# Editing a minibinder against an archaeal glutamine amidotransferase domain

The target was a glutamine amidotransferase domain-containing protein from Candidatus Bathyarchaeota archaeon.

Target sequence: MRVLLVSLCSDPLSELEFVRPVEQILRRQGINIFTKHYTKVNLEDVDSAEKAIICGSALRDDAFLDGKTFIWLERLDKPTLGIGSGCQLIIKILGCELFNKTRIGVFKVKLIKKNKLVDKKYFYAYFLTNRAAKITKPLETLAKVGAMECMVKHESREIYGCLFHPEVINSEIIINFALKPDRF

Starting binder sequence: NDDDIDEELEKLMEQIFELAQKIVDGGSTDESDKKELEKLIQKFQELSKKSSKDHKFAIVIIARIYRNFLQ

The predicted pose of the binder on its target:
């Protein structure tokens, strides 16, 4: 199995924080990965991968929101997970509203819909975000912290997002995404 | 004792998270808030060395806040 990892980081040094931990989690599972910066991903990269993970970026690194059209994301025919900024990107591309909301630290998340990534009703997650979203179709909400919808899934496709950073204290979410079958 | 140390570490983490949130909400140009954040993080790091618990997730999280706010 090959998993494409997409970096959203404007600064390559930030990849040590937001990309490398995801690479390490997957490599420890024996999963083949290849990593591309979002400005260099093409349709052949997407077609050669079985799954994709869009990694996060630093709190104020939002160049990806104003950048070029993500043609490869329009081909959302592969299972995809967006982390932090990667989740914001998925939310924006699919037409949901992003708005300013700061959440920094560790918070208790409540699971509101069963899914293959998390089987606990409550869990703690690390947030580093200045944005949240109003979730509308075609996305649905899987989990919340208070009123903040922080975990999402496409209603009919295997496209997931977390506004929190599972690569820090919830590596099982990344492992379950990579290894569990789509029909789970 | 270890119970008092661990309670103070939790209080420091809450203070760090609140100040980090204030810096983001205020536009992050206030050098005095960044200086105070650094002081709280240094206190956390020093105090965590005195605890018999390893606090490894908290230490990682505090280090990430340092990188995102003070570098």
């Amino acid at each position: 199995m090959r998993v494409l990892l997409v970096s959203l980081c404007s600064d390559p040094l930030s990849e040590l924080e937001f990309v490398r931990p995801v690479e390490q989690i997957l490599r420890r599972q024996g999963i083949n990965i290849f990593t591309k910066h979002y400005t260099k991903v093409n349709l052949e990269d997407v077609d050669s991968a079985e799954k994709a993970i869009i990694c996060g970026s630093a709190l104020r690194d939002d160049a990806f929101l104003d950048g070029k059209t993500f043609i490869w994301l329009e081909r959302l025919d592969k299972p995809t997970l967006g982390i932090g900024s990667g989740c914001q990107l998925i939310i924006k591309i699919l037409g949901c509203e992003l708005f300013n909301k700061t959440r920094i630290g560790v918070f208790k998340v409540k699971l509101i819909k069963k899914n293959k990534l998390v089987d606990k009703k409550y869990f703690y997650a690390y947030f580093l975000t200045n944005r949240a979203a109003k979730i509308t179709k075609p996305l649905e909400t899987l989990a919340k912290v208070g009123a903040m919808e922080c975990m999402v899934k496409h209603e009919s496709r295997e496209i997931y997002g977390c506004l929190f950073h599972p690569e820090v204290i919830n590596s099982e979410i990344i492992i379950n995404f990579a290894l569990k079958p789509d029909r789970f | 004792n270890d119970d008092d140390i661990d309670e103070e570490l939790e209080k420091l983490m809450e203070q760090i998270f609140e100040l980090a949130q204030k810096i983001v909400d205020g536009g992050s140009t206030d050098e005095s808030d960044k200086k105070e954040l650094e002081k709280l993080i240094q206190k956390f790091q020093e105090l965590s060395k005195k605890s018999s618990k390893d606090h490894k997730f908290a230490i990682v999280i505090i280090a990430r806040i340092y990188r995102n706010f003070l570098q």

All structures and binding outcomes here were computed, and none was measured.

## Helix 3 and the surface around target I104

The first step assessed F69V, and the binder was predicted to outperform the starting design by a wide margin. On the binder's helix 3, F69 had rested against target L59 and I104, while the smaller valine only grazed those residues and R60. Elsewhere, binder Q21 and I65 gained packing against target I104, and Q21 also hydrogen-bonded to its backbone. The bulky ring may have been keeping the helices from settling onto the target. This variant became the incumbent, the design on which further edits were made.

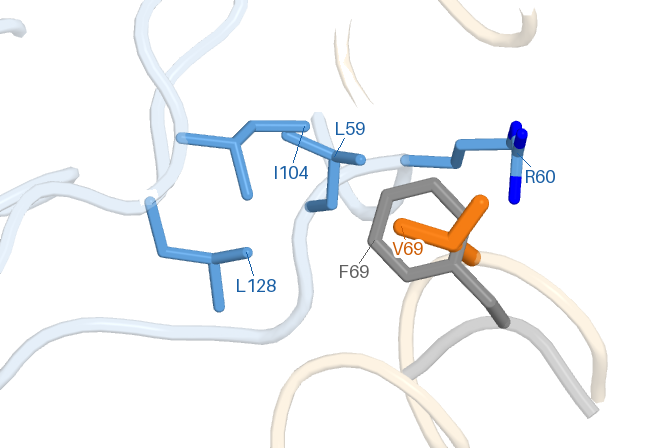
F69V beside target L59, R60 and I104, with the old side chain in gray, the new one in orange and target residues in blue. These views use one predicted model apiece and draw its polar contacts as dashes; the text goes by what most predictions agree on, which may be fewer bonds.

The variant combining A20I and I61S lost a great deal of predicted affinity and was dropped. Binder A20, on helix 1, had sat against target I104, and I61, on helix 3, against target V106, Y126 and V168. No reliable bound arrangement emerged. Crowding at position 20 and lost hydrophobic contact at 61 were both plausible causes.

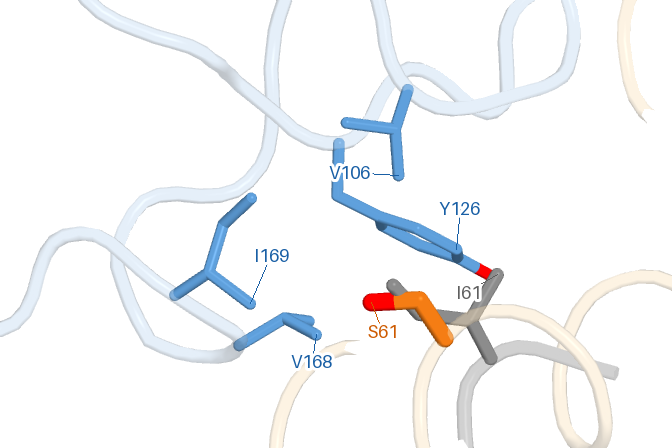
I61S with target V106, Y126, V168 and I169.

Together, F57A and R64Q amounted to a predicted upgrade to binding. Binder F57 had packed against target I169, whereas alanine only brushed V168 and I169. Binder R64 had touched target E17, Y126 and V168 and hydrogen-bonded to the E17 backbone. Glutamine stayed against E17 and Y126 and bonded to Y126 instead, while binder R67 gained contact with E17. Smaller side chains may have fitted this face better, though neither edit was tested alone. Both were carried forward.

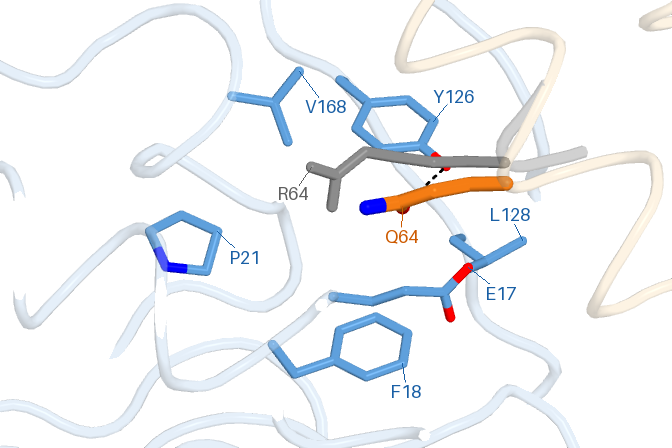
R64Q among target E17, F18, Y126 and V168.

## The target's T102 strand and R60 loop

Next came Q21E with S28Y, and the predicted call was enhanced binding. On helix 1, glutamate preserved the glutamine's packing against target T102 and I104 and its bond to the I104 backbone, and added contact with R103. In a binder loop, Y28 lay against target R60, where serine had made a hydrogen bond. Binder V24 lost contact with target L59 and I104. An acid near one arginine or a ring against another could each have helped, and both edits joined the incumbent.

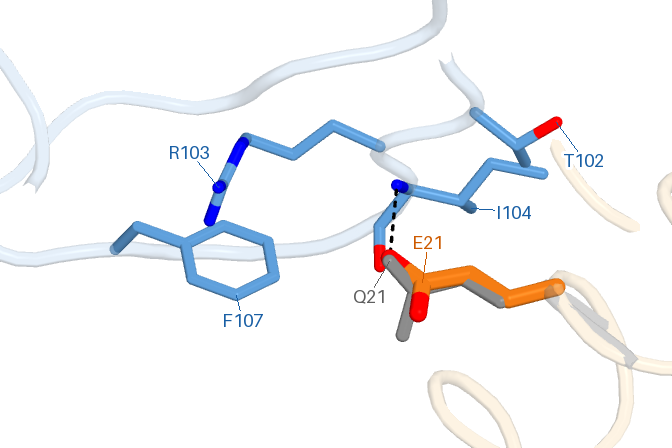
Q21E alongside target T102, R103, I104 and F107.

## The target's Y126 and V168 patch and the neighboring strand

A57N was evaluated for its effect on binding, and the computed call was neutral. Asparagine packed against target I169, which the binder's alanine had only skimmed along with V168. A polar amide probably had little to gain from that hydrophobic surface, and A57 stayed.

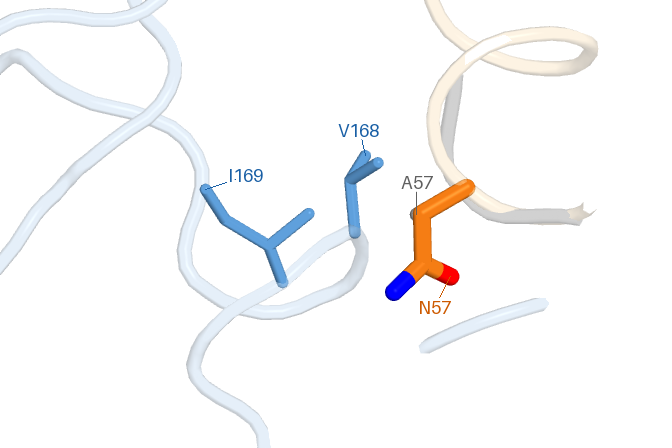
A57N next to target V168 and I169.

E21M was modelled as a probable wash. Methionine kept the binder's contacts with target T102, R103 and I104 and reached F107, but gave up the hydrogen bond to the I104 backbone. Extra nonpolar packing may have offset that loss, which suggested that a negative charge was not essential here. The incumbent kept E21.

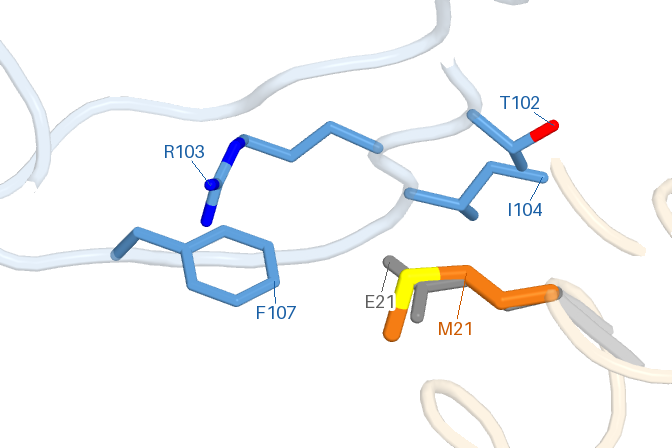
E21M with target T102, R103, I104 and F107.

When Q64Y was assessed, the binder was predicted to perform like the incumbent. Tyrosine lay against target E17, Y126 and V168 without the glutamine's hydrogen bond to Y126, and binder N68 lost contact with target A58. The broader ring apparently returned about as much as it cost, and the edit was not adopted.

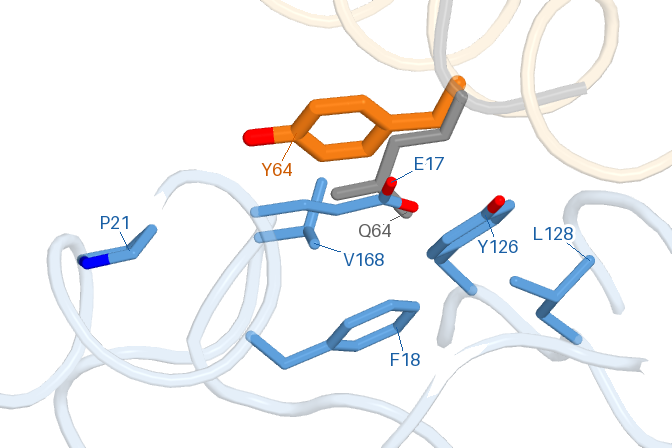
Q64Y among target E17, F18, Y126 and V168.

The I61L variant lost predicted affinity and was set aside. Both side chains packed from helix 3 onto target Y126 and V168, so the contacts did not explain the drop. Isoleucine branches closer to the backbone than leucine does, and that shape may have fitted the patch more snugly.

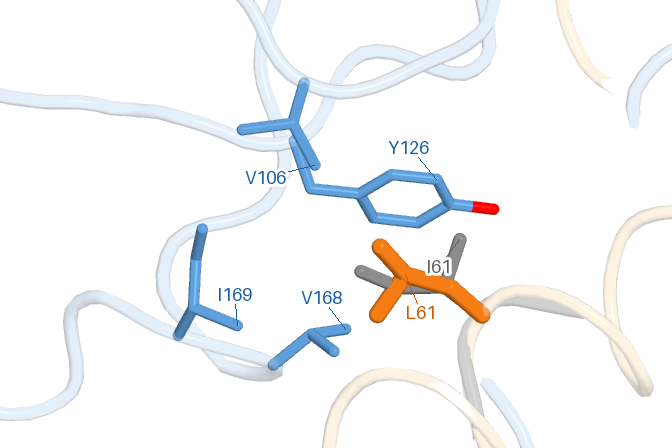
I61L facing target V106, Y126, V168 and I169.

## Helix 1 along target T102 to V106

D25E came out as a neutral edit for predicted binding. The binder's aspartate had hydrogen-bonded to target T102, while the longer glutamate simply leaned on it, and binder V24 regained contact with target I104. These small changes may have cancelled out. D25 remained.

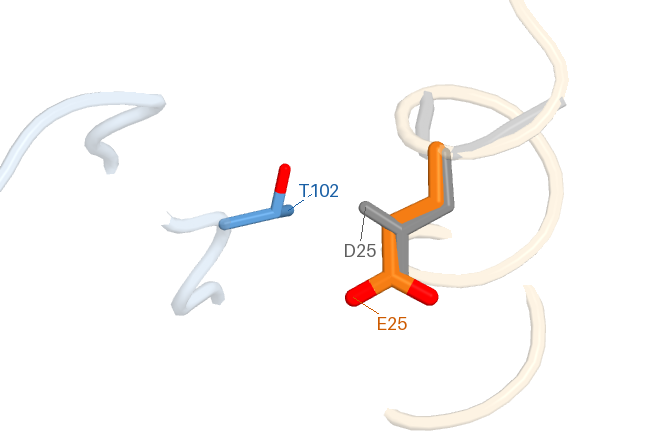
D25E beside target T102.

The next step looked at F17S, which was predicted to do essentially nothing to binding. The binder's ring had covered target I104, G105 and V106. Serine instead hydrogen-bonded to the I104 backbone, and binder V24 picked up contact with I104. Exposed backbone offers polar partners, which may explain how a small hydroxyl stood in for a large ring. The incumbent retained F17.

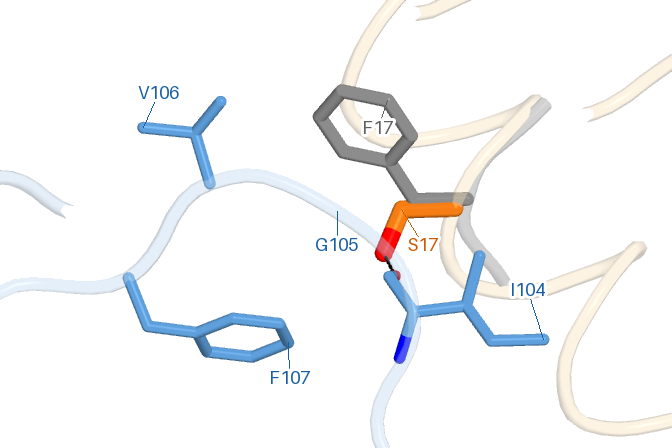
F17S with target I104, G105, V106 and F107.

V24Q was evaluated next, and the predicted call was strongly unfavorable. The binder's valine had rested on target T102. Glutamine reached target I104 and bonded to its backbone, but the whole binder shifted. Binder E21 gained contact with target F107, I61 with target V106, and Q64 a hydrogen bond to target E17. Meanwhile, binder F17 came away from target I104 and G105, and A20 from I104. The new contacts apparently could not make up for unseating helix 1, so V24 stayed.

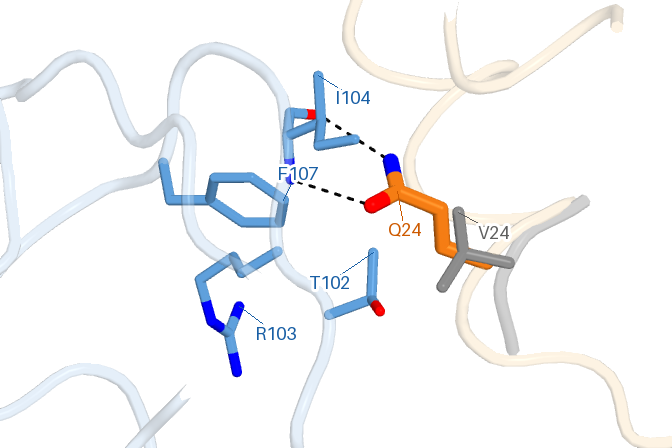
V24Q near target T102, R103 and I104, with the old binder laid onto the new pose.

Pairing A20L with R67A was modelled as a probable severe impairment. Binder A20 had touched target I104, and R67, on helix 3, had formed a salt bridge with target E17. The variant could not be placed on the target with confidence and was discarded. As with A20I, a larger residue may have crowded position 20, but the missing salt bridge could also have been responsible.

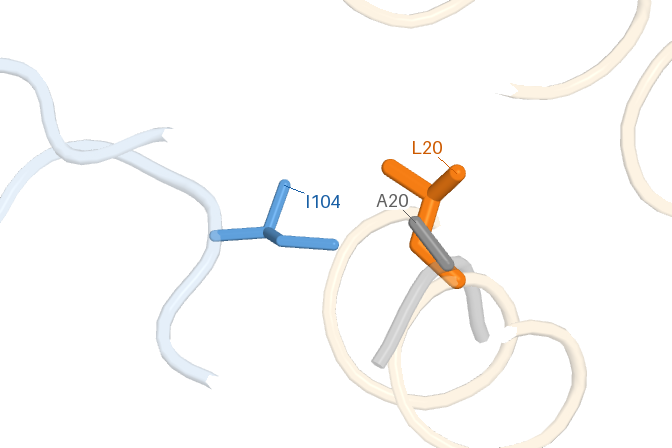
A20L beside target I104.

## Contacts across both helices

With E21Q and Q71E assessed together, the binder was expected to match the incumbent. Glutamine at 21 kept the same packing on target T102, R103 and I104 and the same backbone bond. At the binder's C-terminus, Q71 had used its backbone to hydrogen-bond to target R60, which E71 scarcely reached. Neither that bond nor the charge at 21 appeared decisive, although opposing effects could have been hidden. Neither edit was kept.

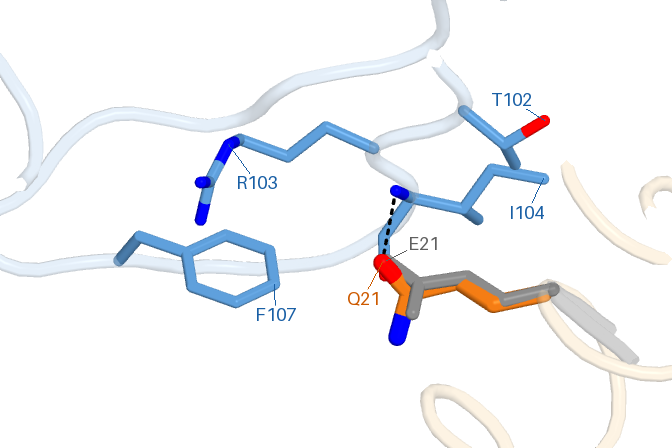
E21Q alongside target T102, R103, I104 and F107.

The variant carrying V24Q and N68K suffered a large loss of predicted affinity. Binder V24 had touched target T102, while N68 had nestled against target A58, L59 and L128, hydrogen-bonding to E17 and the L59 backbone. No trustworthy pose emerged, and the incumbent stood. Lysine cannot both donate and accept hydrogen bonds as an amide does, but V24Q had been very damaging alone, so the cost of N68K remained unknown.

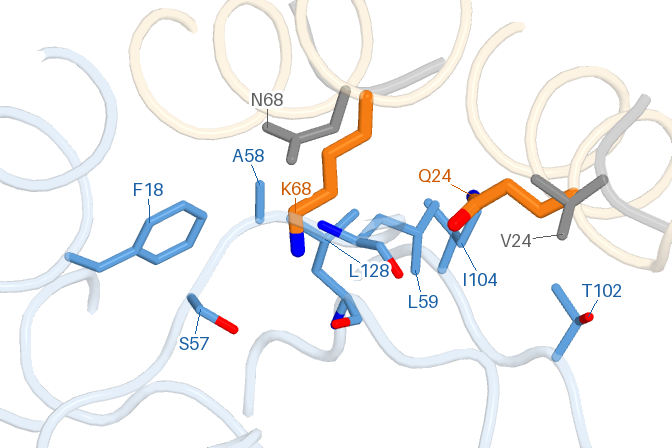
N68K and V24Q with target A58, L59, T102, I104 and L128, the variant laid onto the earlier design's pose.

V60I amounted to a neutral edit for computed binding and was not carried forward. Valine and isoleucine at this helix 3 position both made only glancing contact with target V168, so the added carbon probably had little to pack against.

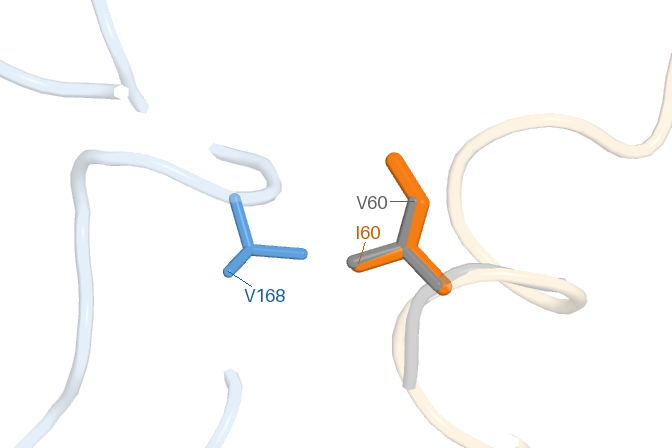
V60I near target V168.

Then came E21D with I61T, and the predicted call was sharply reduced binding. Binder E21 had lain along target T102 to I104, and I61 against target Y126 and V168. The variant had no dependable placement and was dropped. Aspartate might have been too short to reach the I104 backbone, or threonine too small and polar for the hydrophobic patch. The latter fitted the earlier sensitivity at position 61, but this step could not separate them.

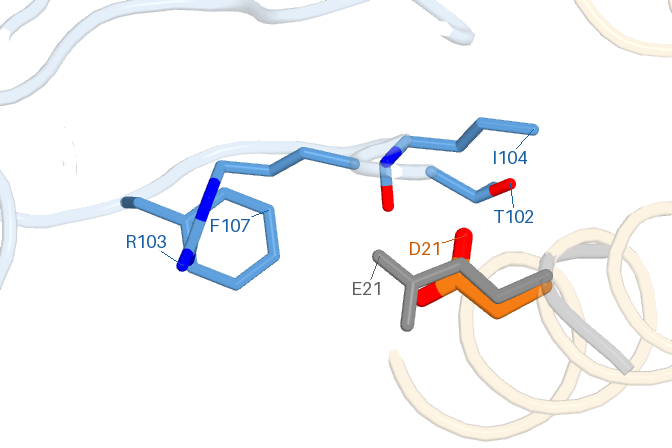
E21D with target T102, R103, I104 and F107, the variant laid onto the earlier design's pose.

F17L and I65L were evaluated together, and the computed call was strongly unfavorable. Binder L17 kept contact with target I104 and G105 but lost V106. Binder I65 had packed against target I104, whereas leucine only grazed I104 and L128, and binder A20 also lost its hold on I104. Since position 17 had tolerated serine, I65L was the likelier cause, though it was never tested alone. The incumbent was unchanged.

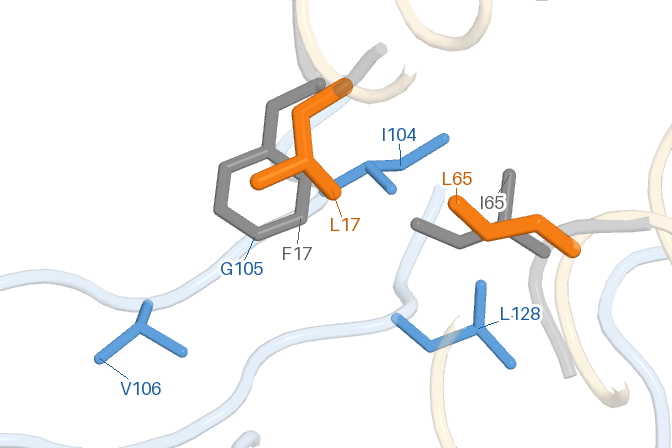
F17L and I65L with target I104, G105, V106 and L128.

## What this target wants from a binder

The best design overall carried F69V, F57A, R64Q, Q21E and S28Y. Its interface was modelled with confidence, and it was predicted to bind far better than the start.

Final binder sequence: NDDDIDEELEKLMEQIFELAEKIVDGGYTDESDKKELEKLIQKFQELSKKSSKDHKAAIVIIAQIYRNVLQ

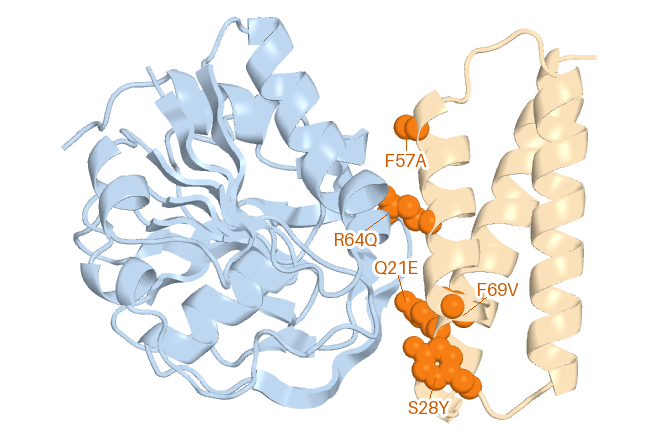
The final complex, with the target in pale blue, the binder in pale orange and side chains that differ from the start as orange spheres.

The predictions favored close packing around target I104, with a small alanine at binder position 20, isoleucine at 65 and a compact valine nearby at 24. They also favored isoleucine at 61 against target Y126 and V168, where even leucine fell short. Valine in place of phenylalanine at 69 gave the clearest single gain.

Around that core, the favored design set binder E21 along the target strand, Y28 against target R60, Q64 against target Y126, and R67 and N68 against target E17, with a small A57 at the edge. The individual worth of these residues was not established. Binder positions 17, 21, 25, 57, 60 and 64 each accepted an alternative with little predicted change.

The predictions argued against glutamine at 24, phenylalanine at 69 and replacing I61. Less certainly, because the edits came in pairs, they also argued against enlarging A20 or swapping I65 for leucine.